Changing an antibody Fv against an actinomycete PTS glucose-like IIB component

The target, a PTS system glucose-like IIB component from Actinomycetes: MQMPDPHAIMQALGGRDNIVSIVGCITRVRVEVADPSAVSDSGLRCDGVVGVVRSGKVVQVVIGPSADELAEQLNDLEKDK

The starting Fv: VH: QVQLQQSGADLVRPGASVKLSCTASGFTITDYNMHWVKQRPEQGLEWIGRIDPKNGQTKYAPKFQDKATLTADTSSNTAYLQLSSLTSEDTAVYYCGRLSERASWGQGTTLTVSS VL: DIVMTQSQKLMSTSVGDRVSITCKASQIVGKMVAWYQQKPGQSPKPLIYLASTRHTGVPDRFTGSGSGTDFTLTINNVQSDDLADYFCLQSFISPRTFGAGTKLELK

Predicted structure:
Amino acid sequence: MQMPDPHAIMQALGGRDNIVSIVGCITRVRVEVADPSAVSDSGLRCDGVVGVVRSGKVVQVVIGPSADELAEQLNDLEKDK
Amino acid sequence: QVQLQQSGADLVRPGASVKLSCTASGFTITDYNMHWVKQRPEQGLEWIGRIDPKNGQTKYAPKFQDKATLTADTSSNTAYLQLSSLTSEDTAVYYCGRLSERASWGQGTTLTVSS
Amino acid sequence: DIVMTQSQKLMSTSVGDRVSITCKASQIVGKMVAWYQQKPGQSPKPLIYLASTRHTGVPDRFTGSGSGTDFTLTINNVQSDDLADYFCLQSFISPRTFGAGTKLELK
Repeated sequence: MQMPDPHAIMQALGGRDNIVSIVGCITRVRVEVADPSAVSDSGLRCDGVVGVVRSGKVVQVVIGPSADELAEQLNDLEKDK
Repeated sequence: QVQLQQSGADLVRPGASVKLSCTASGFTITDYNMHWVKQRPEQGLEWIGRIDPKNGQTKYAPKFQDKATLTADTSSNTAYLQLSSLTSEDTAVYYCGRLSERASWGQGTTLTVSS
Repeated sequence: DIVMTQSQKLMSTSVGDRVSITCKASQIVGKMVAWYQQKPGQSPKPLIYLASTRHTGVPDRFTGSGSGTDFTLTINNVQSDDLADYFCLQSFISPRTFGAGTKLELK
């Protein structure tokens, strides 16, 4: 299973304006969002995503060992506007 | 209007170091990753790395990890590329810029390394 | 590293023609591909990002297509001003990597 498409994940998280923070945590990418209602669960369940765990403004995208690479690419997408 | 003004052409001896600059106007560099790219006629375009000037975090292509150092000075809105232990392989044009949707590249700096 | 292969190094065409420049990634890169135009003595100029979205100011005769591994830049109604080198860039996985370029010249 390959790393998920970072652009698809960013869109599913509600776009770059909805992102407060993105951190890689071993097998997960932990994202704090501004508006949890803008997050698309169905969009997050794409190729390479094992699971999604949500609590309040926190979205954890479970992808396995590529989590740090995905977090880096998502942070780059936020900064490569 | 967005502009990236790079430092002028430079002629250096092998073994030296050089620090190339890239000053932005029309935007604040802390809002973007700043990228550096090397261009040689036979090897084409090679991505060196990028810096996030807000926090100083860098990412390098592996072949440049021991050659290049990226820094930024937010007070002068300027990104820097330092190249060490120069050889003839470092003779190239070096570009700085933003990538993706708001891509904008500087005019390039020609570096010549000659004995 | 992902290798971006532009199999045609040189293409000759005529004004008014349609040309397609291809770029193939050595592994899947989704839609994270950009296209650049470079004329002699100038910095690269952005044409396309996210495989198919034109940058502001780029004429609509430039179109990008593809996803996954196979990408195409199509120039419809080629103009003399389109004489340049064209490069693809993948930004899916670090290090970002460019194709070797395709030079477009007029007959």

The site is mostly helical, built around target E72, D76, L77, K79 and D80, with H7 nearby and K81 in a loop at the chain's end. The heavy chain covers the charged stretch, with heavy N33 and H35 hydrogen bonding to target D76 and D80 respectively, while the light chain reaches the N-terminal segment. Numbering is sequential along each chain. All structures and binding outcomes here are computed predictions, and none comes from an assay. Each round builds on the best design so far, the reference.

1. The changes are heavy Y32→E, heavy D52→H and light L50→Y. Heavy Y32 rests against target K81, heavy D52 forms a salt bridge with target K79, and light L50 touches target H7. Relative to the reference, they weaken the predicted association. The variant has no reliable pose, so its contacts are unknown, but losing the negative partner for K79 is a plausible cost.

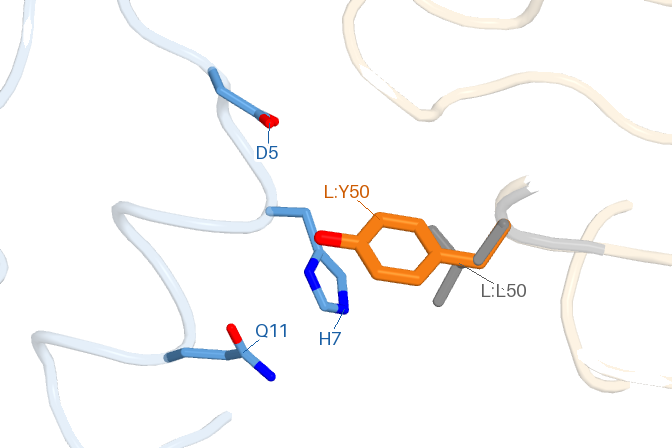
Light L50→Y on the earlier design's pose near target D5, H7 and Q11, with old side chains gray, new ones orange and target residues blue in all close-ups. Each close-up shows one of several predicted models, with close polar atoms joined by dashes; the discussion ignores those that don't recur across predictions.

2. The light chain takes L50→D, F92→Y and R96→Y. L50 touches target H7, F92 lies against target M3, D5 and P6, and R96 pairs with target D80. This variant performs better in the prediction and becomes the reference. Light D50 now grazes target R16, light Y92 packs against target H7, light Y96 brushes target D76 and D80, and heavy K59 gains a salt bridge to D76. An acid near R16 makes chemical sense, though the credit can't be divided among the changes.

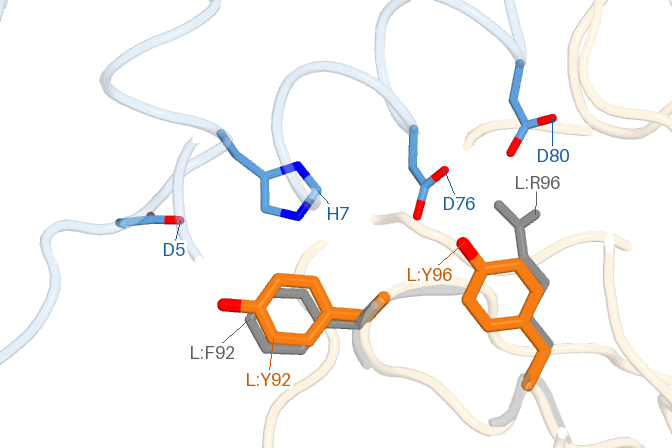
Light F92→Y and R96→Y near target D5, H7, D76 and D80, with the old binder overlaid on the new pose.

3. Next are heavy D31→R, heavy R102→S and light M32→Q. Heavy D31 makes a backbone hydrogen bond to target K81, heavy R102 skims it, and light M32 contacts target H7 and L77. Predicted binding is about the same, so the reference stays. Heavy S102 bonds to the K81 backbone, but heavy R31 puts like charge near that lysine, heavy Y32 loses contact with it, and light Q32 keeps only H7. Gains and losses may cancel.

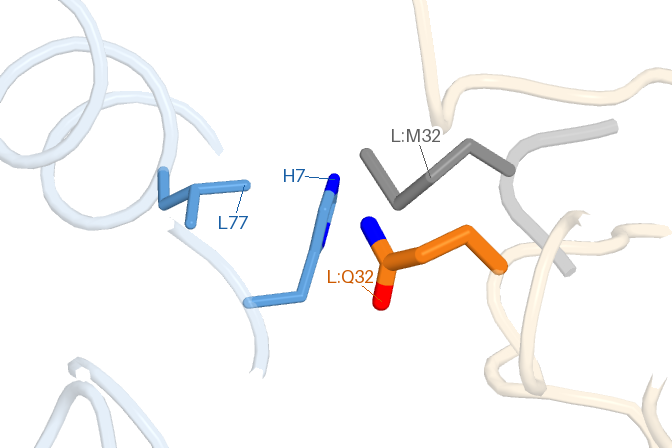
Light M32→Q beside target H7 and L77.

4. This round combines heavy R50→Y, K59→H and S100→K. R50 bridges to target D76, K59 to target E72 and D76, and S100 sits against target D80, bonding to its backbone. The predicted association is far weaker, and no dependable pose emerges. Tyrosine and a mostly neutral histidine probably can't replace two positive charges facing an acidic helix, although the long lysine at heavy 100 could also contribute.

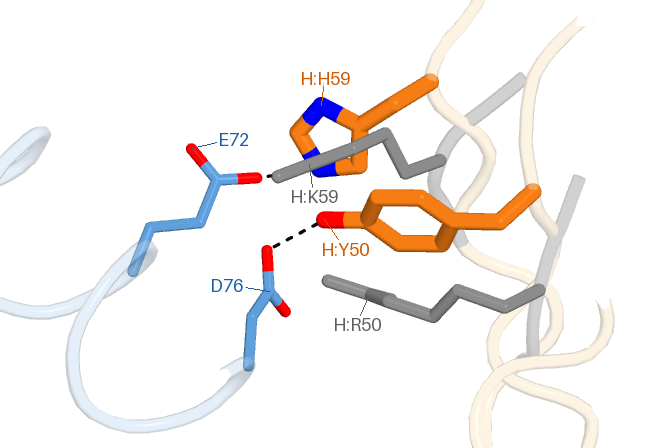
Heavy K59→H and R50→Y with target E72 and D76.

5. Heavy E101→Y replaces a glutamate that only brushes target K81. The variant performs worse than the reference in the model. The new ring lies against target R16 and K81, but heavy D31 and Y32 lose their K81 contacts and heavy N33 stops packing against target K79. The ring may displace the target's tail, and it removes a negative charge from a basic neighborhood.

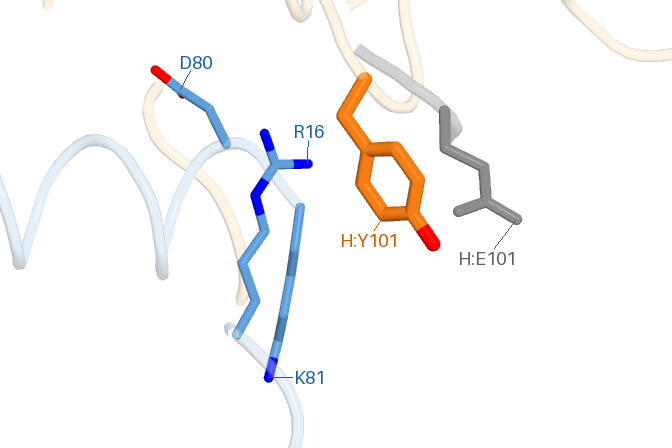
Heavy E101→Y among target R16, D80 and K81.

6. Here the changes are heavy T30→V, R50→H and D52→K. T30 makes a backbone hydrogen bond to target K79, R50 pairs with target D76, and D52 pairs with K79. The variant is predicted to bind far more loosely, with no trustworthy pose. The likely trouble is that both salt bridges are removed while a lysine is placed where it could repel K79.

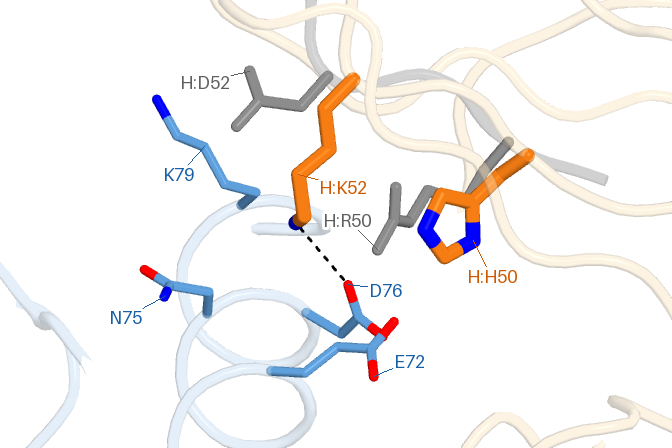
Heavy D52→K and R50→H with target E72, N75, D76 and K79.

7. Heavy Y32→N, D52→E and L99→Y go in together. Y32 contacts target K81, D52 bridges to target K79, and L99 lightly touches target D80 and K81. They weaken the computed association and leave the pose uncertain. Glutamate preserves the charge at heavy 52, so the extra length may matter there, or the cost may come from the other two changes.

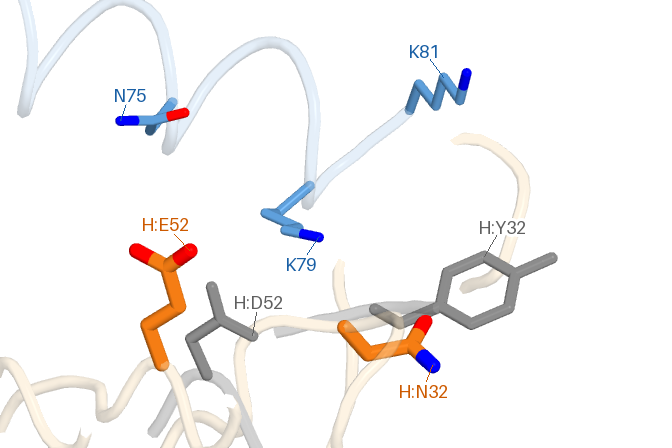
Heavy D52→E and Y32→N near target N75, K79 and K81.

8. The changes are heavy Y32→F, heavy L99→N and light Y92→G. Heavy Y32 leans on target K81, heavy L99 skims target D80 and K81, and light Y92 leans on target H7. Modelled performance is worse than the reference's. Heavy N99 packs against D80, but heavy F32 only grazes target K79 and K81, light G92 only grazes target Q73, and heavy D31 loses its K81 bond. Reduced packing at both ends of the site may be responsible.

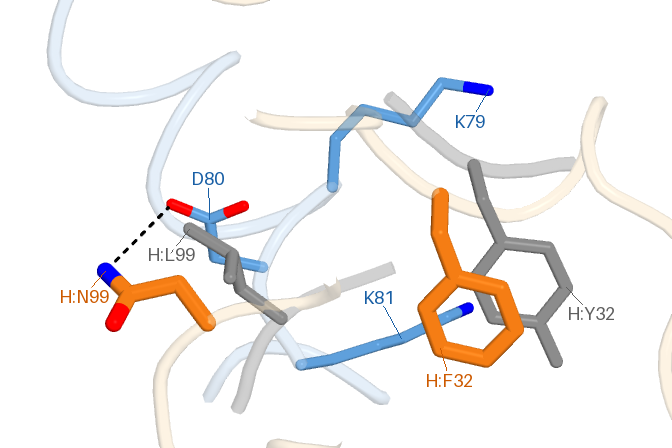
Heavy Y32→F and L99→N with target K79, D80 and K81.

9. Heavy K59→R is tried alone, replacing the lysine that bridges to target E72 and D76. Predicted binding is looser. The arginine pairs with target E69 and E72, giving up D76, and the bond from heavy D31 to target K81 disappears. The charge is conserved but engages the helix one turn earlier, which seems a poor trade with these neighboring residues.

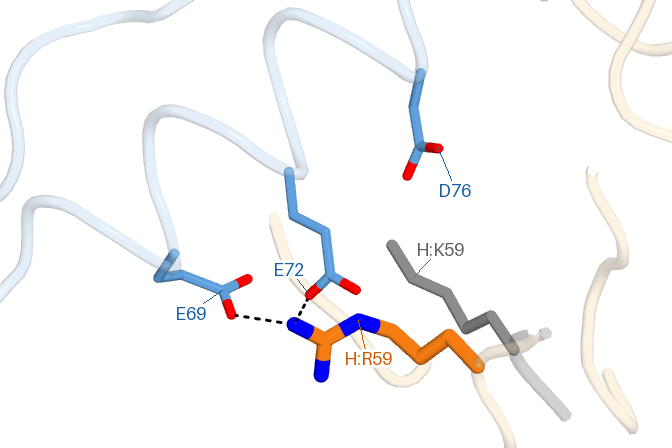
Heavy K59→R beside target E69, E72 and D76.

10. Heavy S100→G removes a serine that packs against target D80 and hydrogen bonds to its backbone. The predicted association is essentially unaltered, and the reference stays. Glycine makes only faint contact with D80, and heavy D31 again loses its bond to target K81. Neither hydrogen bond appears essential.

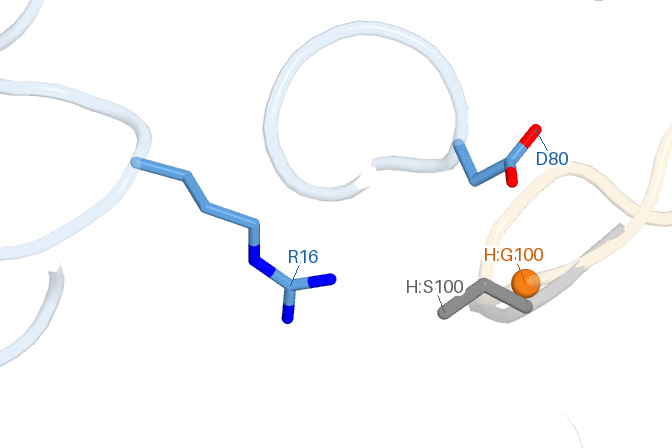
Heavy S100→G near target R16 and D80.

11. Light Y92→L swaps out the ring lying against target H7. The variant performs on par with the reference in the prediction and isn't kept. Leucine packs against target P6, heavy K54 comes near the like-charged target K79, and heavy D31 loses its K81 bond. One packing partner can apparently stand in for another here.

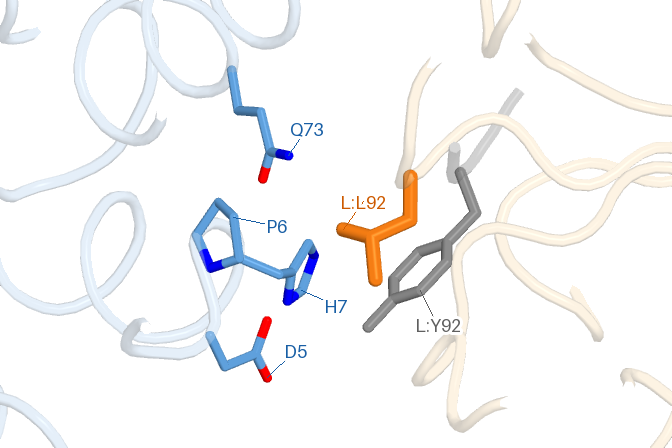
Light Y92→L with target D5, P6, H7 and Q73.

12. Light Y96→G removes a side chain that just reaches target D76 and D80. Computed binding is much like the reference's, so this isn't kept either. Glycine has no lasting contact and heavy D31 loses its K81 bond, but light Y92 gains hydrogen bonds to target D5 and H7, and light I93 meets target P6. Those neighbors may make up for the missing ring.

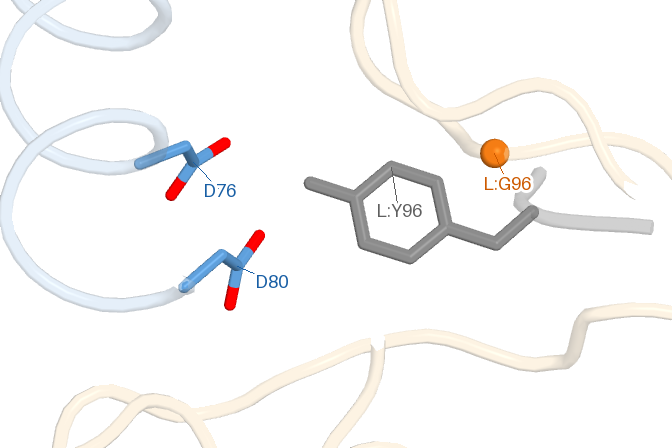
Light Y96→G near target D76 and D80.

13. This round combines heavy K59→R, L99→Y and S100→G. K59 bridges to target E72 and D76, L99 skims target D80 and K81, and S100 bonds to the D80 backbone. The predicted association strengthens, making this the reference. Heavy R59 pairs with target E69 and E72, while heavy Y99 and G100 touch the target only lightly. Hydrogen bonds appear from heavy E101 to target K81 (backbone to backbone), light Y92 to target H7, and light Y96 to D80. Heavy D31 and Y32 let go of K81, and heavy N33 loses its backbone bond to target K79. Alone, R59 was unfavorable and G100 neutral, so the gain seems to need Y99 or the combination, perhaps by letting the target's tail settle against CDR-H3.

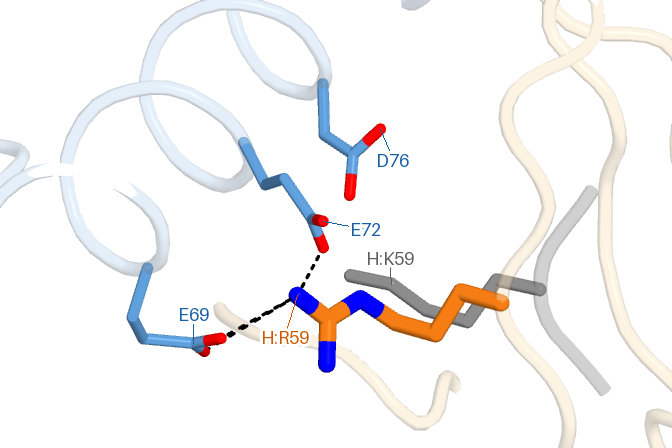
Heavy K59→R with target E69, E72 and D76.

14. Light I93→T changes a residue with no persistent target contact. The variant performs better in the model and becomes the reference. Threonine makes no persistent contact either, and the one addition is heavy Q57 packing against target E72. The contacts don't really explain this gain.

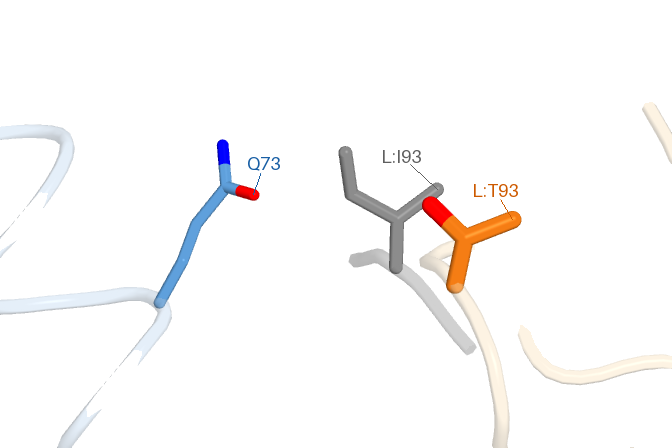
Light I93→T near target Q73.

15. The changes are heavy D31→S, Y32→D and G100→D. D31 and Y32 now just brush target K79, and G100 brushes target D80 and K81. Predicted binding is far looser, with no credible pose. An aspartate at heavy 100 could repel D80 and crowd the tail, though the CDR-H1 changes may share the blame.

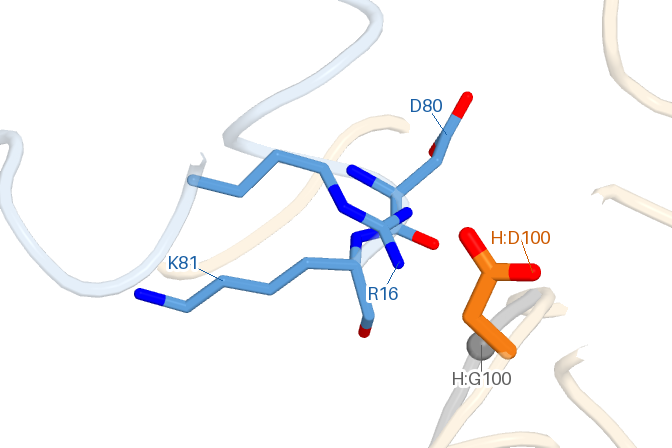
Heavy G100→D on the earlier design's pose, with target R16, D80 and K81.

16. Next come heavy R59→G, heavy Y99→D and light Y92→H. Heavy R59 bridges to target E69 and E72, heavy Y99 grazes target D80 and K81, and light Y92 packs against target H7 with a backbone hydrogen bond. The computed association is far weaker and the pose unresolved. Removing the arginine while adding an acid near D80 probably spoils the charge match in two places.

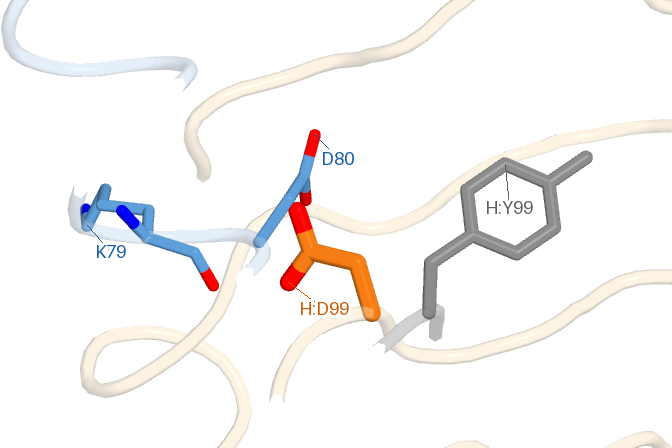
Heavy Y99→D on the earlier design's pose, with target K79 and D80.

17. Heavy R50→N, D52→F and E101→F are made together. R50 by now pairs with both target E72 and D76, D52 pairs with target K79, and E101 shares a backbone bond with target K81. Predicted performance is far worse than the reference's, again without a reliable pose. Neutral side chains can't form those salt bridges, which is the likeliest explanation.

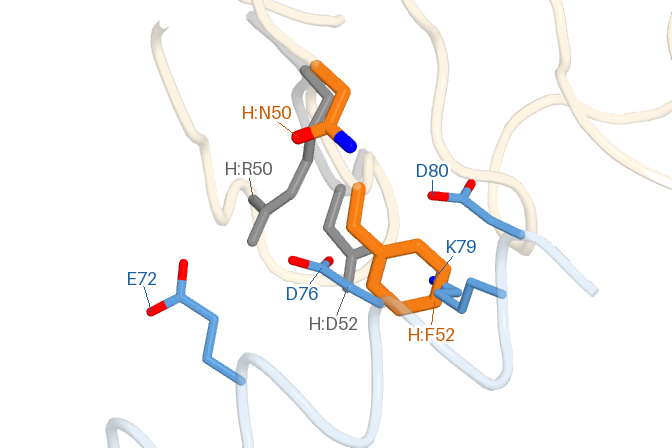
Heavy D52→F and R50→N on the earlier design's pose, with target E72, D76, K79 and D80.

18. The changes are heavy R59→G, light Y92→T and light Y96→H. Heavy R59 holds target E69 and E72, light Y92 holds target H7, and light Y96 hydrogen bonds to target D80. The variant is predicted to bind far more loosely. Light T92 retains both H7 interactions, but heavy G59 and light H96 make no stable contact. Heavy E101 loses its bond to target K81, while heavy N33 regains its backbone bond to target K79 and joins heavy Y99 against D80. Since light 96 tolerated glycine in an earlier background, the missing arginine is the main suspect.

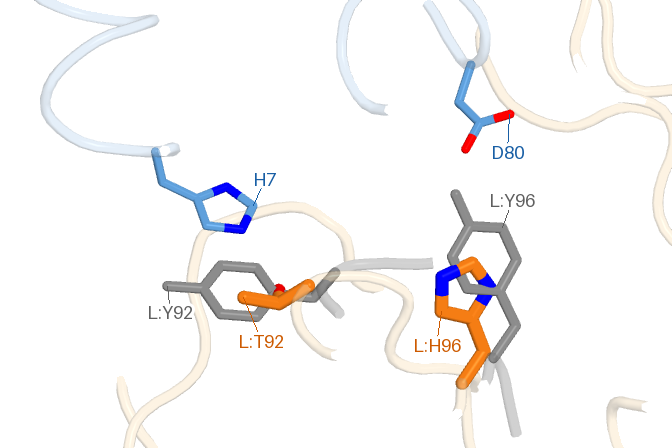
Light Y92→T and Y96→H with target H7 and D80.

The best design is the one from round 14, carrying heavy K59→R, L99→Y and S100→G with light L50→D, F92→Y, I93→T and R96→Y. It is predicted to bind far better than the start, and its modelled interface is moderately confident.

Its sequence: VH: QVQLQQSGADLVRPGASVKLSCTASGFTITDYNMHWVKQRPEQGLEWIGRIDPKNGQTRYAPKFQDKATLTADTSSNTAYLQLSSLTSEDTAVYYCGRYGERASWGQGTTLTVSS VL: DIVMTQSQKLMSTSVGDRVSITCKASQIVGKMVAWYQQKPGQSPKPLIYDASTRHTGVPDRFTGSGSGTDFTLTINNVQSDDLADYFCLQSYTSPYTFGAGTKLELK

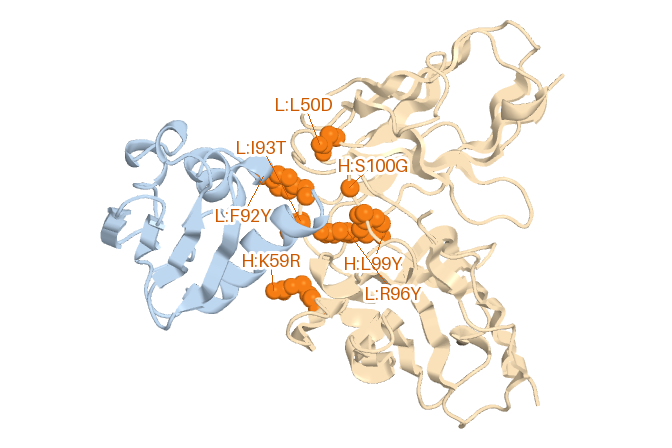
The whole final complex, with the target pale blue, the binder pale orange and side chains that differ from the start as orange spheres.

What the predictions favor against this target is matched charge, mainly from CDR-H2. Heavy R50 and R59 cover target E69, E72 and D76, and heavy D52 meets target K79. Every variant replacing heavy 50 or 52, or removing the positive charge at heavy 59, fares worse, though always with other changes present. Arginine at heavy 59 is favored only in the company of heavy Y99 and G100.

Around that core, the predictions favor polar partners: heavy N33 for target D76, heavy H35 and light Y96 for target D80, and backbone hydrogen bonds involving heavy T30 with target K79 and heavy E101 with target K81. Light D50 forms a salt bridge with target R16, light M32 packs against target L77, and light Y92 covers target H7, though leucine serves about as well at light 92 where tested. Threonine is favored at light 93 for reasons that remain unclear. They argue against an aromatic ring at heavy 101 and, less directly, against acids at heavy 99 or 100 beside target D80, or a positive charge facing target K79.